# Fitting an antibody to an SCP2 domain

A tyrosine, flanked in the sequence by an asparagine and an arginine, is the landmark of this largely helical site on an SCP2 domain-containing protein from Gammaproteobacteria. The binder is an antibody Fv, numbered sequentially along each chain.

Target: MQDARELLTRLPLCFKPDAAGDLSMTAQYLTQHPVYITIENGHCSAHEGLARAPDVTFRIRDDHLIKLMTGRMRGITAFLTGRLKVEGNYRLAQKLQQVFDTSRLR

Starting design: VH: EVQLVESGAEVKKPGSSVKVSCKASGGTSSINLFSWVRQAPGQGLEWMGRILREDGFARYAQKFQGRVTITADESTSTAYMELSSLRSEDTAVYYCARIEVPTLMLFMAYWGQGTTVTVSS VL: QSALTQPASVSGSLGQSVTISCTGTSSDIGGGFYVSWYQQHPGKAPNLMIYDTNRHSGVSNRFSGSKSGNTASLTISGLQAEDEADYYCSSLTTSQSIVFGGGTKLTVL

A model of the two together, with the target as the first chain:
Amino acid sequence: MQDARELLTRLPLCFKPDAAGDLSMTAQYLTQHPVYITIENGHCSAHEGLARAPDVTFRIRDDHLIKLMTGRMRGITAFLTGRLKVEGNYRLAQKLQQVFDTSRLR
Amino acid sequence: EVQLVESGAEVKKPGSSVKVSCKASGGTSSINLFSWVRQAPGQGLEWMGRILREDGFARYAQKFQGRVTITADESTSTAYMELSSLRSEDTAVYYCARIEVPTLMLFMAYWGQGTTVTVSS
Amino acid sequence: QSALTQPASVSGSLGQSVTISCTGTSSDIGGGFYVSWYQQHPGKAPNLMIYDTNRHSGVSNRFSGSKSGNTASLTISGLQAEDEADYYCSSLTTSQSIVFGGGTKLTVL
């Protein structure tokens, strides 16, 4: 079936460069097998493991991440119920929501 | 467009409980978040807690944890706030507010008229 | 713990501009959480004016919001008599509570 690491490593395929503008940031997902996403100069890539200095860190169980990435749970619901914990820059977390179209992960 | 109508004023004795209702009408938001805010005479606004109606998940300000219960009835579009073990310092106007969440911003876009609760011995 | 810090009062003359500050910590405004501003006239419910830098529907363009570091600001230009009210800022926190500032009474001279 789907797993969280596979979904996160495919996240760059959902990237919308036009929406990102000149955004530069690193987002780290602390799932069972961590993945971090880098965005710079209209380009997005995924890397397994931990980033040295992420701008925002998401703590989430793999099963909740899968629901979030496949549209079975809303981001605001995950956040308000504590299923998704956001550390670091909250505004950058919001911007990330705007620069991906995750419909392709379903 | 969104209207919030609260229940009427109440006079209570110390040690009792009060339950205020807030009926919502209108709106097209897919997420229904209700917040309760009180204001003692001559004082500022004080957030008490909120409920995410679709999940029934409530979160309370630390000050009120253990004394406040917030619930919602989807069939009647009504939220409730119950405050127990009332003391004279709980005398206040109790407002309900509907939170809107465009792009993860939380703000209280619509407010009820307020319910005056007086606690006197 | 501490609410957002606002001046107790500010004043300005008709037609002038006034700025109301709202200072928080890294656990709220400084952590990137959005600030909203509410106006309250005596005896009435609060009314949303600004969320982050956006005006709520029907709010005059004389009202604007800004943010820098741990501080958000509400600026009211072209002061009018009806602007005399109490103003509150509010933010989400890292514990997912909502906090208010202590309020600022605006007097229009």

Nothing here is measured experimentally; both structures and binding outcomes are computational predictions.

At the start, light-chain CDR-L1 lies against that tyrosine, target Tyr90, and its neighbour Arg91. Heavy-chain CDR-H3 reaches target Ile76, Tyr90 and Gln94, while CDR-H2 meets the stretch from target Thr77 to Arg83. Each step modifies the best design so far, called the reference, and is compared with it.

## CDR-H2 and the surrounding loops

What happens when heavy-chain E54Y replaces a CDR-H2 glutamate with tyrosine?

Result: By the model, the variant is far less likely to bind, and the starting design remains the reference. Heavy-chain Glu54 hydrogen-bonds to target Thr77, whereas tyrosine finds no lasting partner. Heavy-chain Phe57 also loses its packing against target Leu80. A carboxylate accepts hydrogen bonds well, and the bulkier, stiffer tyrosine probably cannot put its hydroxyl in the same place.

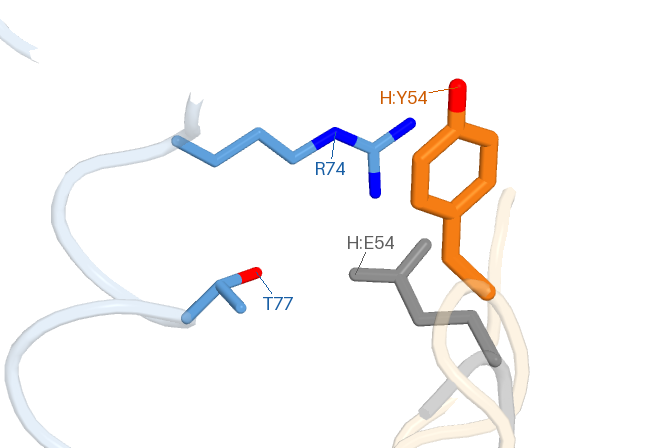
Heavy-chain E54Y is shown with the old side chain in gray, the new one in orange, and target Arg74 and Thr77 in blue. These views use one predicted model apiece and draw its polar contacts as dashes; the text goes by what most predictions agree on, which may be fewer bonds.

How does heavy-chain D55Y+F57Y+T103S fare, with two tyrosines in CDR-H2 and a serine in CDR-H3?

Result: The model finds it more likely to bind, so it becomes the reference. Heavy-chain Tyr55 trades the aspartate's salt bridge with target Arg83 for packing against target Thr77 and Thr81. Heavy-chain Tyr57 still covers target Leu80 and Thr81. Heavy-chain Ser103 keeps the backbone hydrogen bond to target Gln94 but loses the side-chain one. A ring lying over threonine methyl groups may outweigh the polar losses, though no single substitution can be credited.

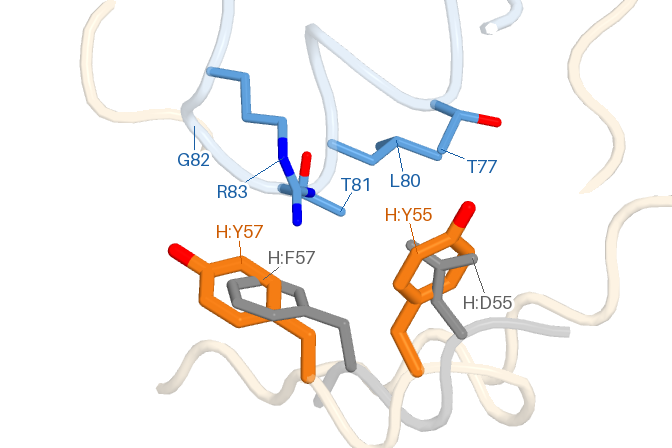
Heavy-chain D55Y+F57Y appears beside target Thr77, Leu80, Thr81 and Arg83.

What follows from heavy-chain I31W+Y57W+L106Y, which enlarges a residue in each heavy-chain CDR?

Result: Binding becomes much less likely in the model, and the reference stays. In the reference, heavy-chain Ile31 rests against target Arg74 and Ile76, heavy-chain Tyr57 covers target Leu80 and Thr81, and heavy-chain Leu106 only grazes the site. The variant cannot be placed reliably, so crowding is just a guess.

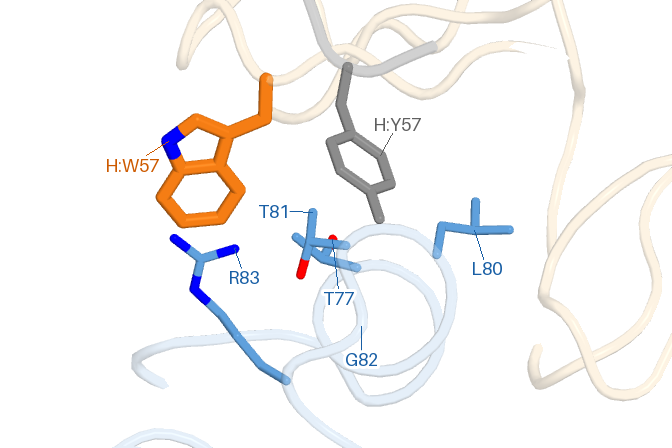
Heavy-chain Y57W is drawn with target Thr77, Leu80, Thr81 and Arg83.

What does a hydroxyl do when light-chain F33Y adds it to CDR-L1?

Result: The design is about as likely to bind, by the model, and the substitution is not kept. Either ring packs against target Tyr90, and the hydroxyl gains no hydrogen bond to the target. Light-chain Tyr34 picks up contact with target Gln94, without evident benefit.

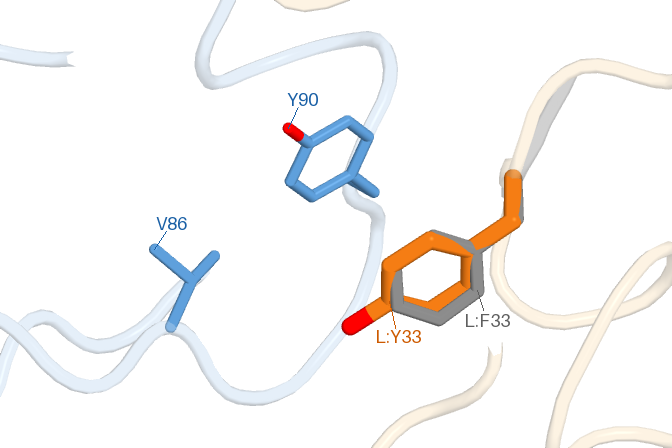
Light-chain F33Y is shown near target Val86 and Tyr90.

How does the design respond to heavy-chain L52E+Y57L in CDR-H2, with light-chain G32M in CDR-L1?

Result: It is predicted to be far less likely to bind and is set aside. In the reference, heavy-chain Leu52 brushes target Leu80 and Thr81, where heavy-chain Tyr57 packs, and light-chain Gly32 lies close to target Asn89 through Arg91. A charge beside a nonpolar patch, a lost ring or a side chain in a glycine's space could each be costly. No dependable structure emerges to separate them.

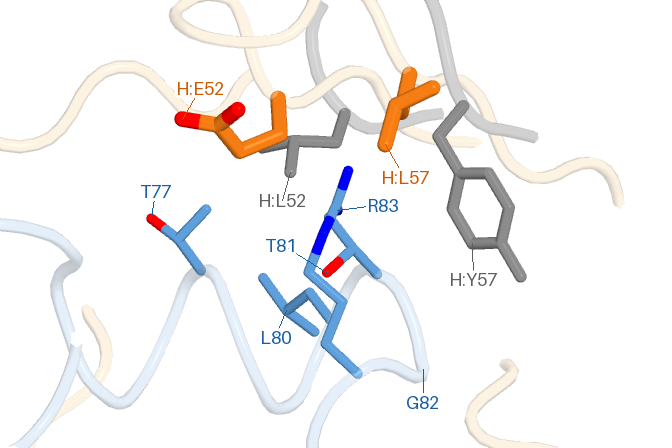
Heavy-chain L52E+Y57L appears with target Thr77, Leu80, Thr81 and Arg83.

## CDR-H3 and the contacts on either side

What about heavy-chain L104V in CDR-H3, together with light-chain L92I+Q96V in CDR-L3?

Result: The model makes this combination much less likely to bind, so the reference holds. Heavy-chain Leu104 touches target Ile76, Tyr90, Ala93, Gln94 and Gln97. Light-chain Leu92 and Gln96 press against target Phe79, and the glutamine also hydrogen-bonds to its backbone. Valine is shorter than either residue it replaces and has no polar side-chain group. Lost reach is plausible, but the variant's position on the target is uncertain.

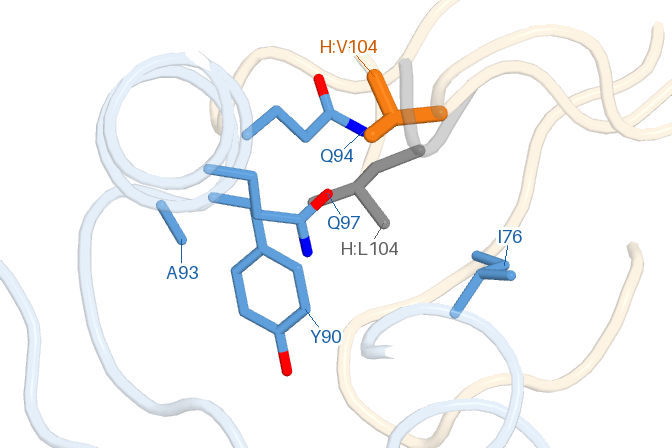
Heavy-chain L104V is drawn among target Ile76, Tyr90, Ala93, Gln94 and Gln97.

What if the same CDR-H3 position takes tryptophan, through heavy-chain L104W alone?

Result: This design is more likely to bind, by the model, and is the new reference. Heavy-chain Trp104 preserves the backbone hydrogen bond to target Tyr90, extends the packing to target Gly75 and Phe79, and hydrogen-bonds to target Gln97. The light-chain Gly32 backbone also gains a bond to target Arg91. The indole, a broad nonpolar surface with a polar NH, seems to fill this mixed pocket better than leucine.

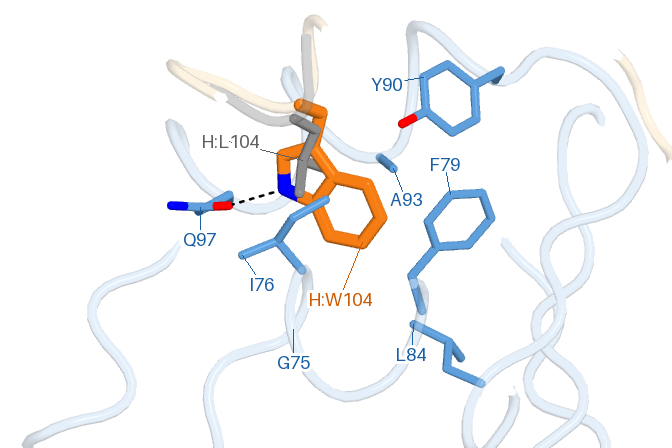
Heavy-chain L104W is shown amid target Gly75, Ile76, Phe79, Tyr90, Ala93 and Gln97.

Where does heavy-chain Y55E+E100Q, spanning CDR-H2 and CDR-H3, lead when paired with light-chain F33Y?

Result: The modelled likelihood of binding is essentially unchanged, and none of these is carried forward. Heavy-chain Glu55 still packs against target Thr77 and Thr81 and adds a salt bridge to target Arg83. Heavy-chain position 100 has no stable target contact either way, and the light-chain ring stays on target Tyr90. Heavy-chain position 55 may therefore need reach more than aromaticity.

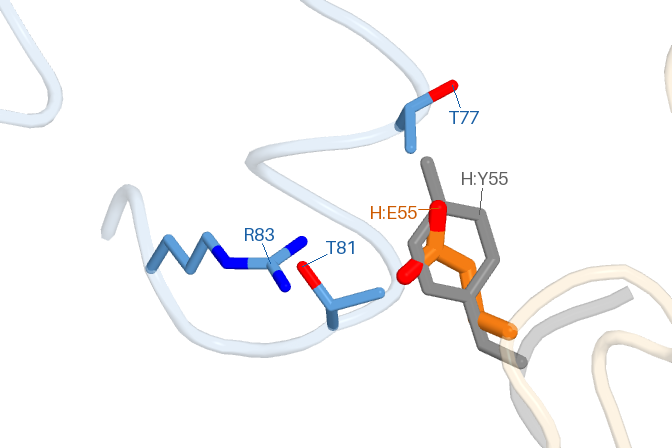
Heavy-chain Y55E appears beside target Thr77, Thr81 and Arg83.

What comes of heavy-chain Y57H+S103G, in the same two loops, again with light-chain F33Y?

Result: Binding is more likely, according to the model, and all three substitutions enter the reference. Heavy-chain His57 stays against target Thr81 and exchanges packing on target Leu80 for a hydrogen bond to its backbone. Heavy-chain Gly103 gives up serine's hold on target Gln94, while heavy-chain Trp104 gains packing against target Gln97. The new bond may help, or glycine's flexibility may let the tryptophan settle; this step does not distinguish them.

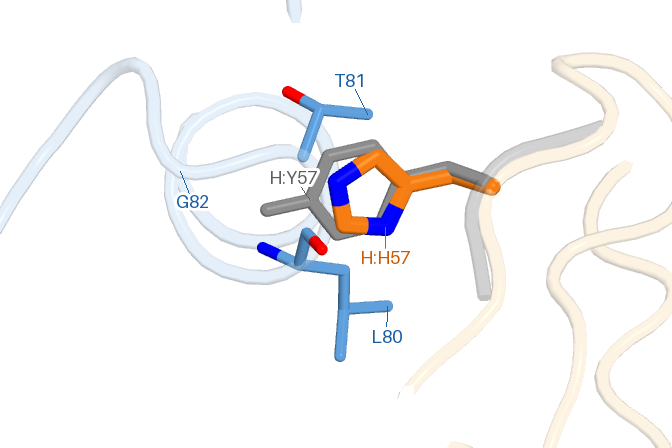
Heavy-chain Y57H is drawn with target Leu80, Thr81 and Gly82.

## The light-chain face and its neighbours

What is the effect of light-chain Y34Q+D52L+Q96W, one substitution in each light-chain CDR?

Result: The variant is far less likely to bind in the model and is dropped. It removes the light-chain Tyr34 ring from target Tyr90 and Arg91, the light-chain Asp52 charge that pairs with target Arg91, and the light-chain Gln96 amide that bonds to the target Phe79 backbone. Any of these losses could matter, and the predicted arrangement is too uncertain to show what replaces them.

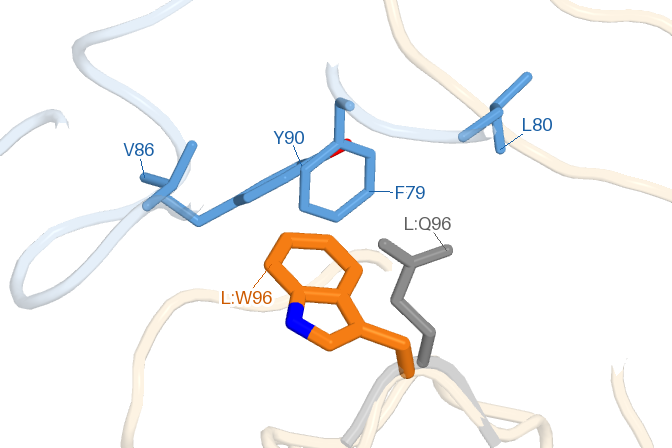
Light-chain Q96W, overlaid on the earlier design's pose, is shown with target Phe79, Leu80, Val86 and Tyr90.

How does heavy-chain W104L behave alongside light-chain Y33G+Y34F in CDR-L1?

Result: By the model it is less likely to bind, leaving the reference in place. Heavy-chain Leu104 keeps packing against target Phe79, Tyr90 and Ala93 but misses Gly75, Ile76, Leu84 and Gln97. Light-chain Gly33 swaps ring packing on target Tyr90 for a backbone bond to target Arg91, and light-chain Gly31 loses its backbone bond to target Tyr90. Light-chain Phe34 packs as the tyrosine does. An underfilled pocket fits the earlier comparison of leucine and tryptophan, though CDR-L1 may share the cost.

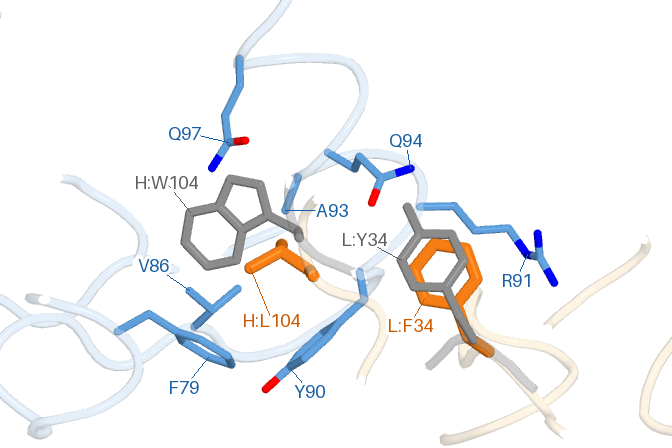
Heavy-chain W104L and light-chain Y34F appear with target Phe79, Tyr90, Arg91, Ala93, Gln94 and Gln97.

What happens with heavy-chain H57D and light-chain G32E+Y33W, which bring two acids and a larger ring?

Result: The model judges binding much less likely, so these are discarded. Heavy-chain Asp57 touches target Thr81 but loses the bond to the target Leu80 backbone, which heavy-chain Arg59 now engages. Light-chain Glu32 merely skims target Arg91, losing glycine's backbone bond and forming no salt bridge. Light-chain Gly31, Trp33 and Tyr34 all let go of target Tyr90, suggesting that the added bulk unseats CDR-L1.

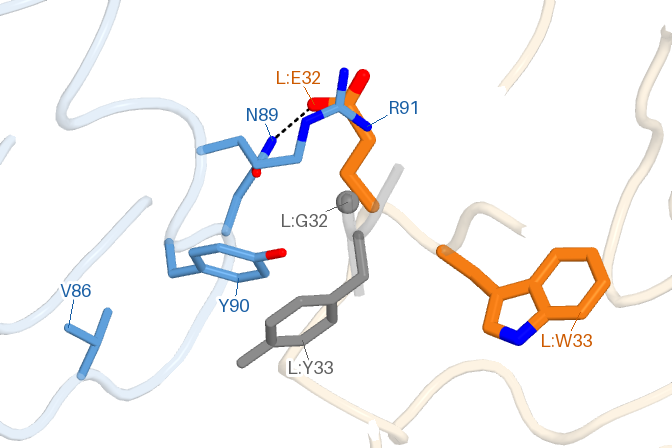
Light-chain G32E+Y33W is drawn near target Val86, Asn89, Tyr90 and Arg91.

What changes when light-chain Y33F alone takes the hydroxyl off again?

Result: The variant is about equally likely to bind in the model, and the reference keeps its tyrosine. Phenylalanine also packs against target Tyr90, although heavy-chain Trp104 loses its packing on target Gln97. As in the opposite swap, the hydroxyl appears dispensable.

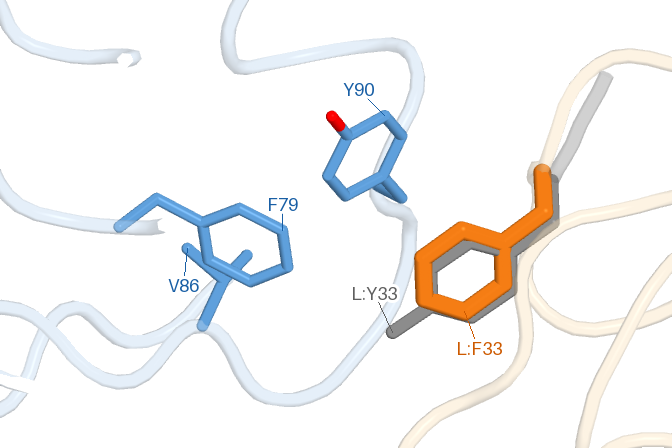
Light-chain Y33F is shown with target Phe79, Val86 and Tyr90.

And what does light-chain Y34W do at the neighbouring position?

Result: It leaves the design far less likely to bind, by the model, and is not adopted. Light-chain Trp34 retains target Tyr90 but loses target Arg91, and heavy-chain Trp104 stops packing against target Ala93 and Gln94. The larger ring apparently disturbs the adjacent pocket, a cost that new contacts from heavy-chain Leu52 and Gly103 do not offset.

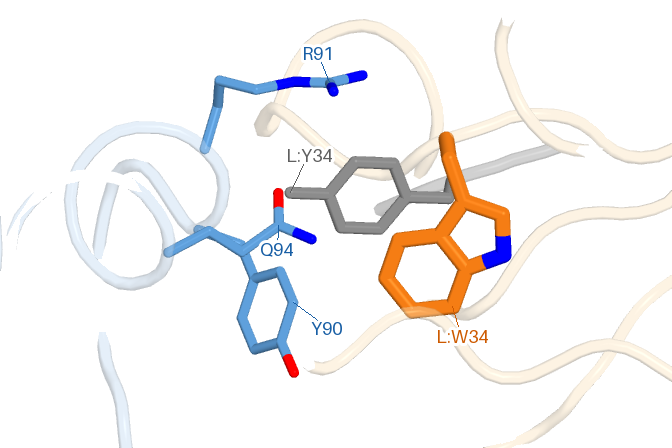
Light-chain Y34W appears beside target Tyr90, Arg91 and Gln94.

How does heavy-chain H57W fare with light-chain Y33V+Q96V?

Result: Binding is predicted to be much less likely, and the reference stands. Heavy-chain Trp57 lies against target Thr81 and Arg83 without bonding to the target Leu80 backbone. Light-chain Val33 and Val96 still touch target Tyr90 and Phe79, respectively, but the hydrogen bond to the Phe79 backbone disappears. Heavy-chain Trp104 also releases target Gln97. Nonpolar contact seems a poor replacement for these polar links.

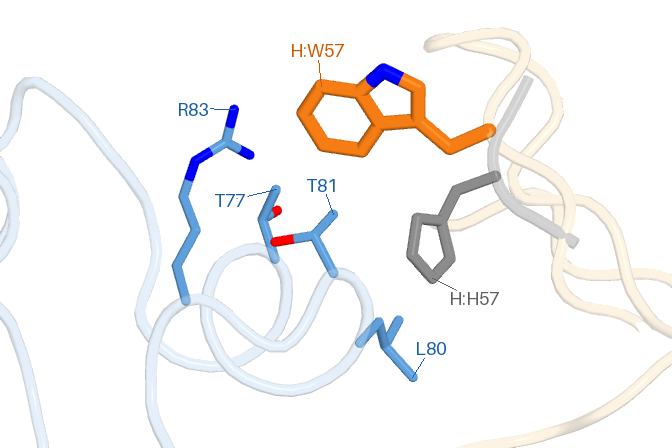
Heavy-chain H57W is drawn with target Thr77, Leu80, Thr81 and Arg83.

## The whole interface

The best design carries heavy-chain D55Y+F57H+T103G+L104W and light-chain F33Y. By the model, it is far more likely to bind than the starting design.

Final design: VH: EVQLVESGAEVKKPGSSVKVSCKASGGTSSINLFSWVRQAPGQGLEWMGRILREYGHARYAQKFQGRVTITADESTSTAYMELSSLRSEDTAVYYCARIEVPGWMLFMAYWGQGTTVTVSS VL: QSALTQPASVSGSLGQSVTISCTGTSSDIGGGYYVSWYQQHPGKAPNLMIYDTNRHSGVSNRFSGSKSGNTASLTISGLQAEDEADYYCSSLTTSQSIVFGGGTKLTVL

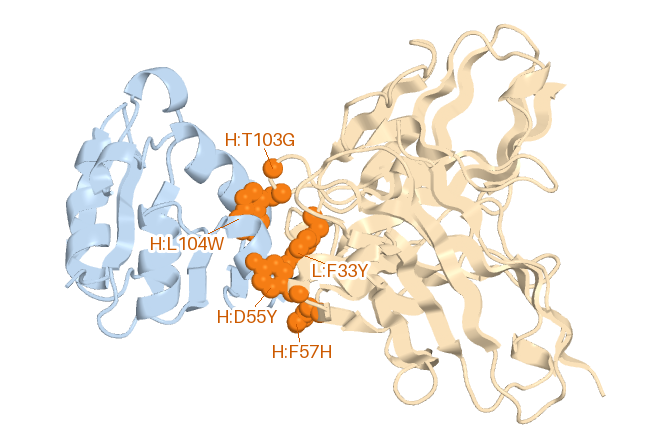
The final complex shows the target in pale blue and the binder in pale orange, with side chains that differ from the start as orange spheres.

The predictions favor tryptophan at heavy-chain position 104, filling the pocket lined by target Ile76, Phe79, Tyr90 and Ala93. They also favor keeping heavy-chain Glu54, which initially bonds to target Thr77, and light-chain Tyr34, which spans target Tyr90 and Arg91. Single substitutions support each preference, and warn against tyrosine at heavy-chain 54 and tryptophan at light-chain 34. At light-chain 33, phenylalanine and tyrosine serve equally.

Less certainly, because the evidence comes from combined substitutions, the predictions favor tyrosine or glutamate at heavy-chain 55, glycine at heavy-chain 103 and light-chain 32, and light-chain Asp52 opposite target Arg91. They prefer side chains that hydrogen-bond to the target backbone at heavy-chain 57 and light-chain 96. Designs that replace those polar groups with hydrophobic ones, or add bulk to the CDR-L1 turn beside target Tyr90, are predicted to fare poorly.